User: How does this starting nanobody sit on its target, Arabidopsis mitochondrial branched-chain-amino-acid aminotransferase 1 (BCAT1)?

Target: KIWGFRMHGTKAAASVVEEHVSGAEREDEEYADVDWDNLGFSLVRTDFMFATKSCRDGNFEQGYLSRYGNIELNPAAGILNYGQGLIEGMKAYRGEDGRVLLFRPELNAMRMKIGAERMCMHSPSVHQFIEGVKQTVLANRRWVPPPGKGSLYLRPLLFGSGASLGVAAASEYTFLVFGSPVQNYFKEGTAALNLYVEEVIPRAYLGGTGGVKAISNYGPVLEVMRRAKSRGFSDVLYLDADTGKNIEEVSAANIFLVKGNTIVTPATSGTILGGITRKSIIEIALDLGYKVEERSVPVEELKEAEEVFCTGTAAGVASVGSITFKNTRTEYKVGDGIVTQQLRSILVGIQTGSIQDTKDWVLQIA

Nanobody: QLQLVESGGGLVQPGGSLRLSCEASGFTFSRYDMGWYRQAPGKQRELVAFIYSGGSTNYADSVKGRFTISRDNAKNTVYLQMNSLRPEDTAIYYCAAGYDSWSMDYWGKGTPVTVSS

The two are predicted to dock like this:
């Protein structure tokens, strides 16, 4: 028992109500009692979460693990009143050889720092971010699915927890990491996406926050996505706000077109999130000898593509079966033996350790 | 702070070669994508060559086969080997670092390259 709880007469603006737990004293069983064959992408409560907060000078404390639980916030917290917050998304994988692996976690850390600068927030250092993630995964090791049964989805979360009624940057920031086991939605190519092109409501605009992973970007997506799903589509494909003529991205995923030996993706020039899967797929494609173009992509170019796929942490590399633009439905190649599957197989192989990691993308944590 | 300093520019005859260097100061060099851009007088700045943090490279069509970008993470340096130079390659060449090719956070001051007889 560590006595430190009684040293604080004044609560931080946000607090974890559960007791601190040493990393060395975590559960030792190999797997949690979970039906690994029937996981979805819904929240499953795990054992522990990582928490820290900023000091007044903007530096973050070392942090601590606590049991997964609710957090307490002042009603005037910046996140609640002004949406000052960022998320990240990443996965821990269990390889066939028993290793527990993270994929390019430094890129998630860098993206949070960039987003924090945009949102006028203090951010943990790259080192602190990665340590918090590592501690969270290790503490929840029994929640990392067996090989082939999914991954542990991790949610690093940074938000303004300091209280203020005026429109101002928060005086205190809280950094949390928690996880939930999930399955890969697109594992066997049975879930090809059907997208609808949204012509009225853009996802992002120049000068906005669409290029960073701000929490406030996702509320506005919900209405558009719900309408598309009610019409039988998987999601929407957004167009640029400036002209309404160029494709940008799906609600929470980047998009790629395959045109022979050329792979095309919209450039990320301030309105498209710089996806880590997107970046990784670009490098894999270039190494395989494909020509890769990052540029503006007119919506009419969708008719010229042989394949279309989306990339994201949750989606992985997901085939698109069709895109509907106005009254025209265009269908695309799906299944085995296509470029999309080649790229997906290599990425998953690197992430899970079944393909040698020649680029130092994988961090082994167990 | 990451800072970028280019060197190696100069005057060269058509068909000649130059090697540009860009030294970075900062502890995170290996995590950045790096690019060479150029701007001729009266023209817009354009991407010439790009090298991702993982080592993959991409080139503008106008320089493919003639230019080679490389990086040495131990020396915090990115290079541009320019062969078979043409008068239209005349420009100020800039080194840049960032998260992706469109969101370059840091830029050098540039090094002039003139290709003429």
């Amino acid at each position: 028992k560590i006595w430190g709880f009684r040293m604080h007469g004044t609560k931080a603006a946000a607090s974890v109500v559960e007791e601190h737990v040493s990393g060395a004293e975590r559960e030792d069983e190999e797997y949690a009692d979970v039906d690994w064959d029937n996981l979805g992408f819904s929240l499953v409560r795990t054992d522990f979460m990582f928490a820290t907060k900023s000091c007044r000078d903007g530096n973050f404390e070392q942090g601590y693990l606590s049991r997964y639980g609710n957090i307490e916030l002042n009603p005037a917290a910046g996140i609640l009143n002004y949406g000052q917050g960022l998320i990240e998304g990443m996965k821990a994988y269990r390889g066939e050889d028993g290793r527990v692996l993270l994929f390019r976690p430094e890129l998630n850390a860098m993206r949070m720092k960039i987003g924090a600068e945009r949102m006028c927030m203090h951010s943990p250092s790259v080192h602190q971010f990665i340590e918090g993630v590592k501690q969270t995964v290790l503490a929840n090791r029994r929640w990392v699915p067996p090989p082939g049964k999914g991954s542990l989805y991790l949610r690093p979360l940074l938000f303004g927890s300091g209280a203020s009624l005026g429109v101002a940057a928060a005086s205190e920031y809280t950094f949390l990491v928690f996880g939930s086991p999930v399955q890969n939605y697109f594992k066997e190519g049975t879930a090809a996406l059907n997208l609808y092109v949204e012509e009225v409501i853009p996802r992002a605009y120049l000068g906005g926050t669409g290029g960073v992973k701000a929490i406030s970007n996702y509320g506005p997506v919900l209405e558009v996505m719900r309408r598309a799903k009610s019409r039988g589509f998987s999601d929407v494909l957004y167009l640029d706000a400036d002209t309404g003529k160029n494709i940008e991205e799906v609600s929470a995923a980047n998009i790629f077109l395959v045109k022979g030996n050329t792979i095309v993706t919209p450039a990320t020039s301030g309105t498209i999130l710089g996806g880590i899967t997107r970046k990784s797929i670009i490098e894999i494609a270039l190494d395989l000898g494909y020509k890769v173009e990052e540029r503006s992509v007119p919506v009419e170019e969708l008719k010229e593509a042989e394949e279309v796929f989306c990339t994201g942490t949750a989606a992985g590399v997901a085939s698109v079966g069709s895109i509907t633009f106005k009254n025209t439905r265009t269908e695309y190649k799906v299944g085995d033996g296509i470029v999309t599957q080649q790229l997906r197989s290599i990425l998953v192989g690197i992430q899970t350790g079944s393909i040698q990691d020649t680029k130092d993308w994988v961090l082994q944590i167990a | 702070q990451l800072q970028l300093v280019e060197s190696g520019g100069g005057l060269v005859q058509p068909g000649g070669s130059l090697r540009l260097s860009c030294e970075a100061s900062g502890f995170t060099f290996s995590r950045y994508d790096m690019g060479w851009y150029r701007q001729a007088p009266g023209k817009q700045r354009e991407l010439v060559a790009f090298i991702y943090s993982g080592g993959s490279t991409n080139y503008a069509d106008s320089v493919k086969g003639r230019f080679t970008i490389s990086r040495d993470n131990a020396k915090n340096t990115v290079y541009l080997q320019m062969n078979s130079l043409r008068p239209e390659d005349t420009a100020i060449y800039y080194c840049a670092a960032g998260y992706d090719s469109w969101s370059m956070d840091y830029w050098g001051k540039g090094t002039p390259v003139t290709v003429s007889s």

Advisor: In CDR1, Arg31 and Tyr32 rest against target Met110, and Asp33 pairs with target Lys279. CDR2 grips the target helix bearing Glu283 and Leu286. In CDR3, Tyr99 lies against target Leu107, Arg111 and Ile114. Numbering is sequential along each chain. All structures and binding effects here are computed, not measured.

User: Do glutamate in place of Asp100 and glycine in place of Ser103 leave the binder's affinity intact?

Advisor: No, predicted affinity probably drops. In CDR3, Asp100 hydrogen-bonds to target Thr268, while Ser103 has no stable partner. The mutant cannot be placed reliably, so neither replacement can be singled out.

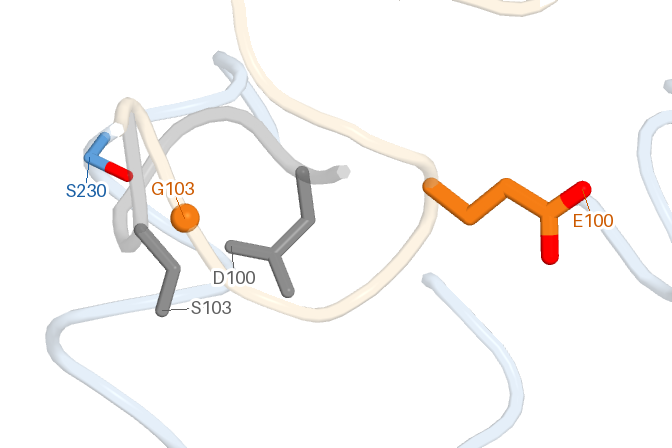
Glutamate in place of Asp100 and glycine in place of Ser103, with old side chains gray, new ones orange and target Ser230 blue. The close-ups each come from a single predicted structure, whose polar contacts are dashed; only those that persist from model to model count as bonds in the text.

User: Does serine in place of Gly35 reduce binding?

Advisor: No, predicted binding holds. Neither residue at this CDR1 position engages the target. Elsewhere, salt bridges form to target Glu106 and Arg278 while binder Tyr99 loses a hydrogen bond, perhaps an even trade. The starting design remains the reference, the one to beat.

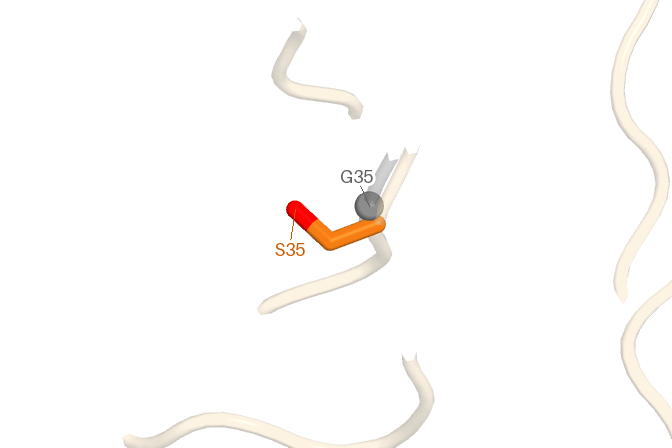
Serine in place of Gly35, with no target residue nearby.

User: With serine in place of Ala49 and glutamate in place of Asp61, does the nanobody bind more or less avidly?

Advisor: Less avidly, the prediction suggests. Both are framework positions: Ala49 has no target partner, while Asp61 forms a salt bridge with target Lys291. Without a dependable model of the mutant complex, the cause stays open.

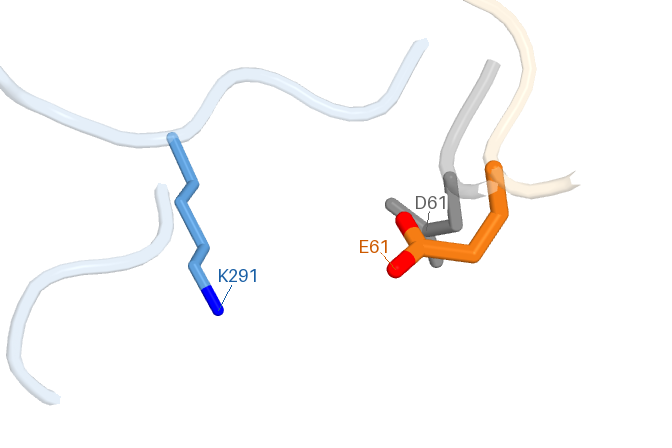
Glutamate in place of Asp61, with target Lys291.

User: Does serine in place of Asp100 undermine what the reference does well?

Advisor: No, it is predicted to build on it, and this mutant becomes the reference. The bond to target Thr268 disappears, and binder Tyr99 exchanges hydrogen bonds to target Gly274 and Lys279 for packing against Met110. That nonpolar contact may outweigh the losses.

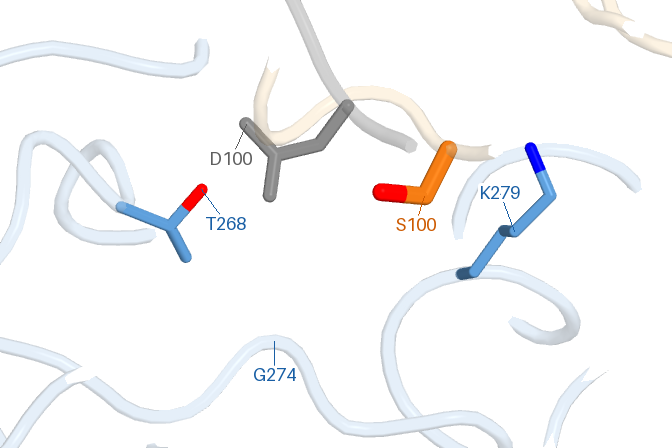
Serine in place of Asp100, with target Thr268, Gly274 and Lys279.

User: Does affinity survive aspartate in place of Ser100, glycine in place of Ser103 and tyrosine in place of Met104?

Advisor: No, predicted affinity falls sharply. None of the replaced residues holds the target steadily, and the mutant's placement is uncertain. Glycine's flexibility or tyrosine's bulk might disturb CDR3.

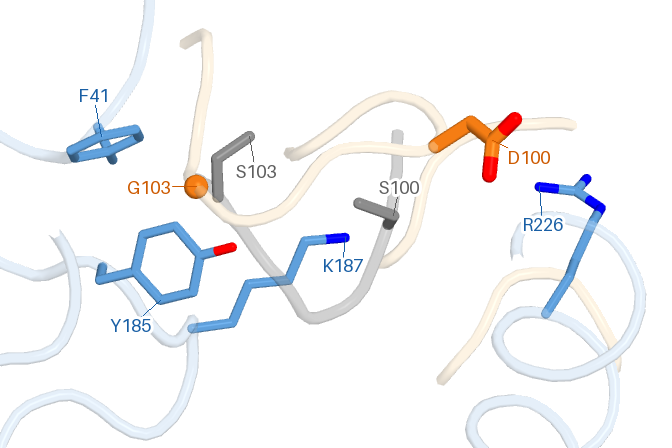
Glycine in place of Ser103 and aspartate in place of Ser100, with target Phe41, Tyr185, Lys187 and Arg226.

User: Does aspartate in place of Gly54 reduce binding?

Advisor: Yes, it greatly reduces predicted binding, leaving no convincing bound arrangement. The backbone of Gly54, in CDR2, hydrogen-bonds to target Glu283 and Lys359. Aspartate plausibly strains this turn or repels that glutamate.

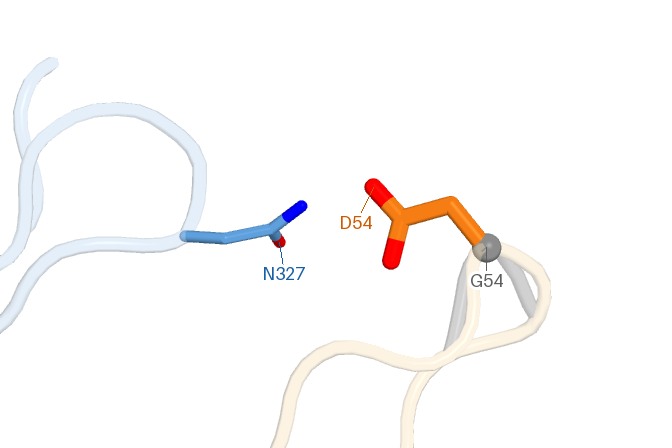
Aspartate in place of Gly54, with target Asn327.

User: With threonine in place of Tyr52 and aspartate in place of Ser100, is binding more or less avid?

Advisor: Far less avid, by prediction, with no trustworthy placement. Tyr52 lies across target Ile282, Glu283 and Leu286 and hydrogen-bonds to Glu294. Since the starting design docks with Asp100, the likely problem is that threonine is too small to cover this surface.

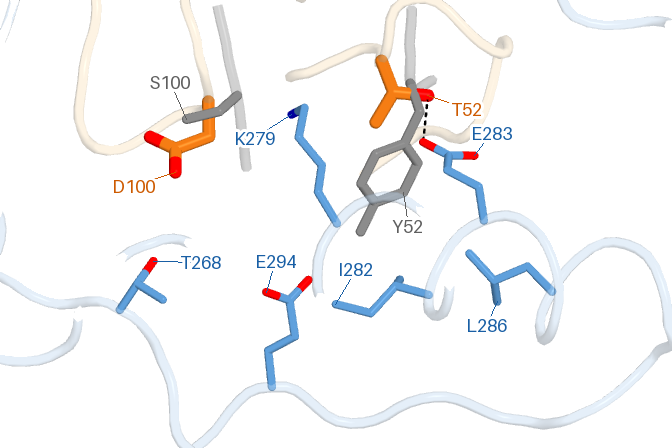
Threonine in place of Tyr52 and aspartate in place of Ser100, with target Thr268, Ile282, Glu283, Leu286 and Glu294.

User: Do leucine in place of Val78 and aspartate in place of Ser100 undermine the reference?

Advisor: No, predicted binding improves greatly, making this the new reference. Asp100 regains target Thr268, binder Tyr99 bonds to target Lys279 again, and the backbones of binder Gly55 and Ser56 bond to target Glu283. Only Leu78 distinguishes this mutant from the start, so it accounts for the gain over that design. This framework residue makes no lasting target contact; it may fill the core better and position CDR2.

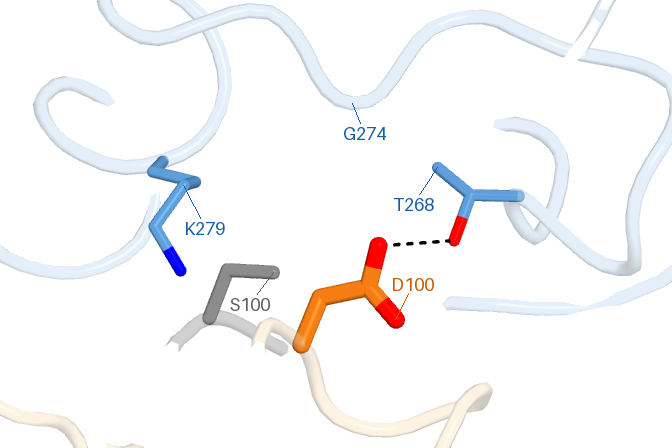
Aspartate in place of Ser100, with target Thr268, Gly274 and Lys279.

User: Do glutamate in place of Leu11 and serine in place of Asn83 leave affinity intact?

Advisor: No, computed affinity probably declines. Neither framework position engages the target, before or after. Binder Arg31 shifts from target Met110 and Val126 to Glu106, Gly55 loses its bond, and like charges approach across the interface. These changes may hurt, though their link to the replacements is unclear.

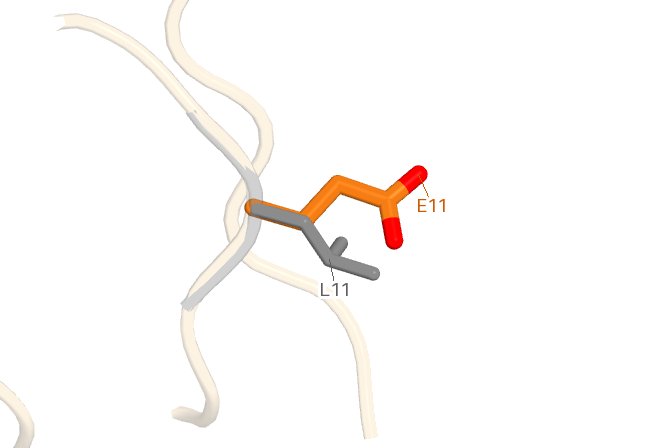
Glutamate in place of Leu11, with no target residue nearby.

User: Do glutamate in place of Leu11 and tyrosine in place of Arg31 reduce binding?

Advisor: No, they increase predicted binding, and both enter the reference. Arg31 touches target Met110 and Val126; Tyr31 covers these plus Glu106, although binder Asn58 loses some packing and Asp61 its salt bridge. A ring plausibly suits this partly nonpolar patch, and Glu11 stays off the interface, but neither replacement is tested alone.

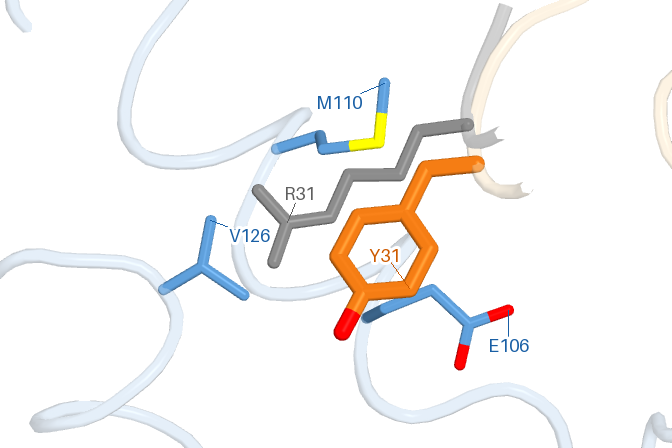
Tyrosine in place of Arg31, with target Glu106, Met110 and Val126.

User: With glutamate in place of Asp61, is binding more or less avid?

Advisor: Apparently neither; modelled binding looks unchanged, and the reference stays. Neither acid has a steady target partner here, which may explain why the extra length matters little.

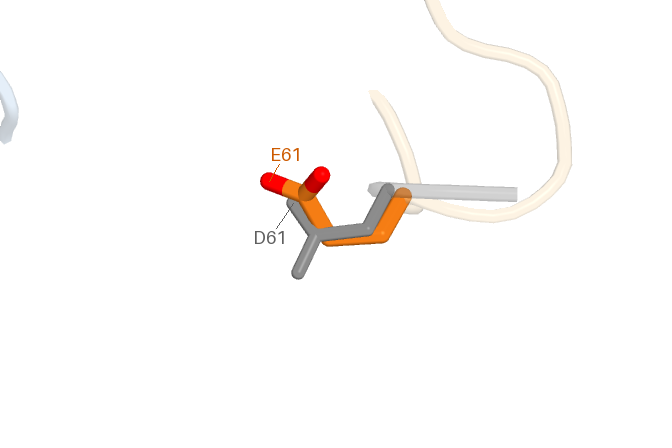
Glutamate in place of Asp61, with no target residue in range.

User: Does isoleucine in place of Met34 undermine the reference?

Advisor: Yes, it probably weakens predicted binding. Neither residue contacts the target, but branched isoleucine may shift CDR1 from within. Binder Tyr31 loses target Met110, and binder Asp100 and Trp102 lose target Thr268, although the Asn58 and Asp61 contacts return.

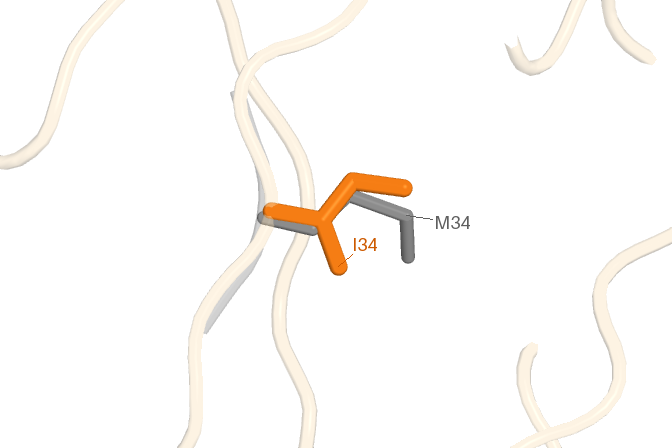
Isoleucine in place of Met34, with no target residue nearby.

User: Does serine in place of Gly35 leave this reference's affinity intact?

Advisor: No, this time predicted affinity drops. The position still has no target partner. Binder Trp102 loses its packing against target Thr268, while binder Ser101 gains a bond to target Glu294, an exchange that does not clearly explain the decline.

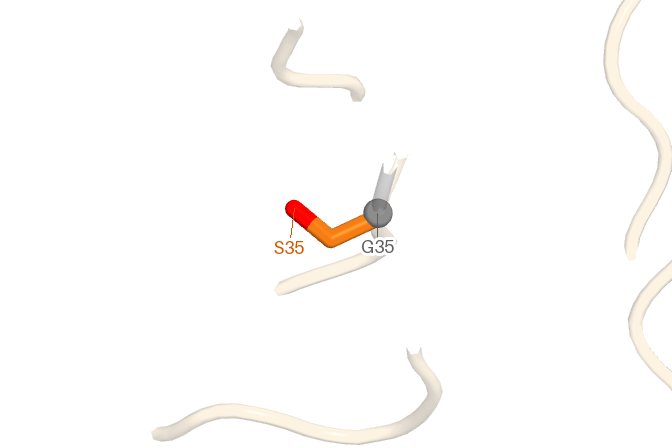
Serine in place of Gly35, with no target residue in range.

User: Does tyrosine in place of Asp100 reduce binding?

Advisor: Yes, it is predicted to. Tyr100 gives up the bond to target Thr268 and settles against Gly274, while binder Tyr99 loses its hold on that glycine and its packing against target Lys279. Despite gains elsewhere, the new ring seems to crowd its neighbour.

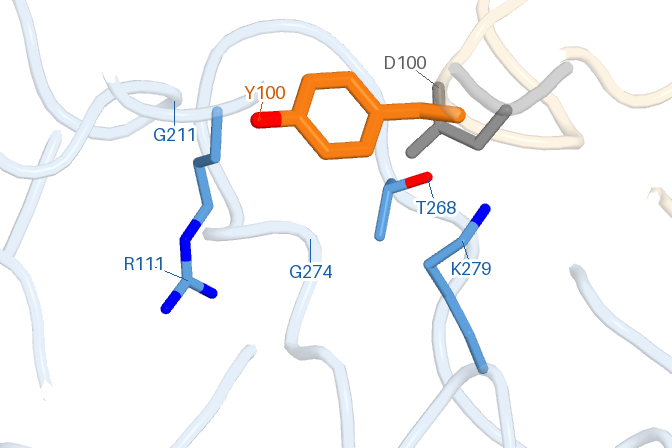
Tyrosine in place of Asp100, with target Arg111, Gly211, Thr268, Gly274 and Lys279.

User: Which design comes out best overall?

Advisor: The one with glutamate in place of Leu11, tyrosine in place of Arg31 and leucine in place of Val78. It is confidently modelled and predicted to bind far better than the start.

Its sequence: QLQLVESGGGEVQPGGSLRLSCEASGFTFSYYDMGWYRQAPGKQRELVAFIYSGGSTNYADSVKGRFTISRDNAKNTLYLQMNSLRPEDTAIYYCAAGYDSWSMDYWGKGTPVTVSS

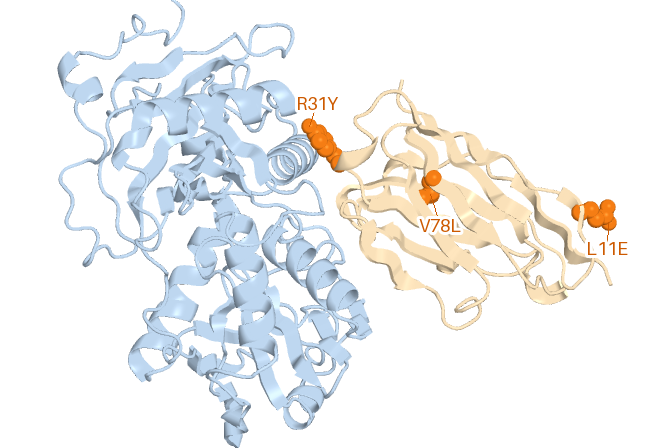
The final complex, with the target pale blue, the binder pale orange and the side chains that differ from the start as orange spheres.

User: What does this target want from a binder?

Advisor: The predictions favor aromatic rings against its helices: Tyr31 and Tyr99 around target Met110, and Tyr52 across target Ile282 and Leu286. They favor a compact Gly54, Gly55 and Ser56 turn hydrogen-bonding to target Glu283, with Asp33 opposite target Lys279. Binder position 100 suits a small polar residue, aspartate or serine, with Trp102 against the nearby target loop and Leu78 in the framework.

They argue against aspartate at binder position 54, threonine at 52 and tyrosine at 100. More tentatively, they favor keeping Met34, Gly35 and Ser103, which may shape the binding loops without holding the target themselves.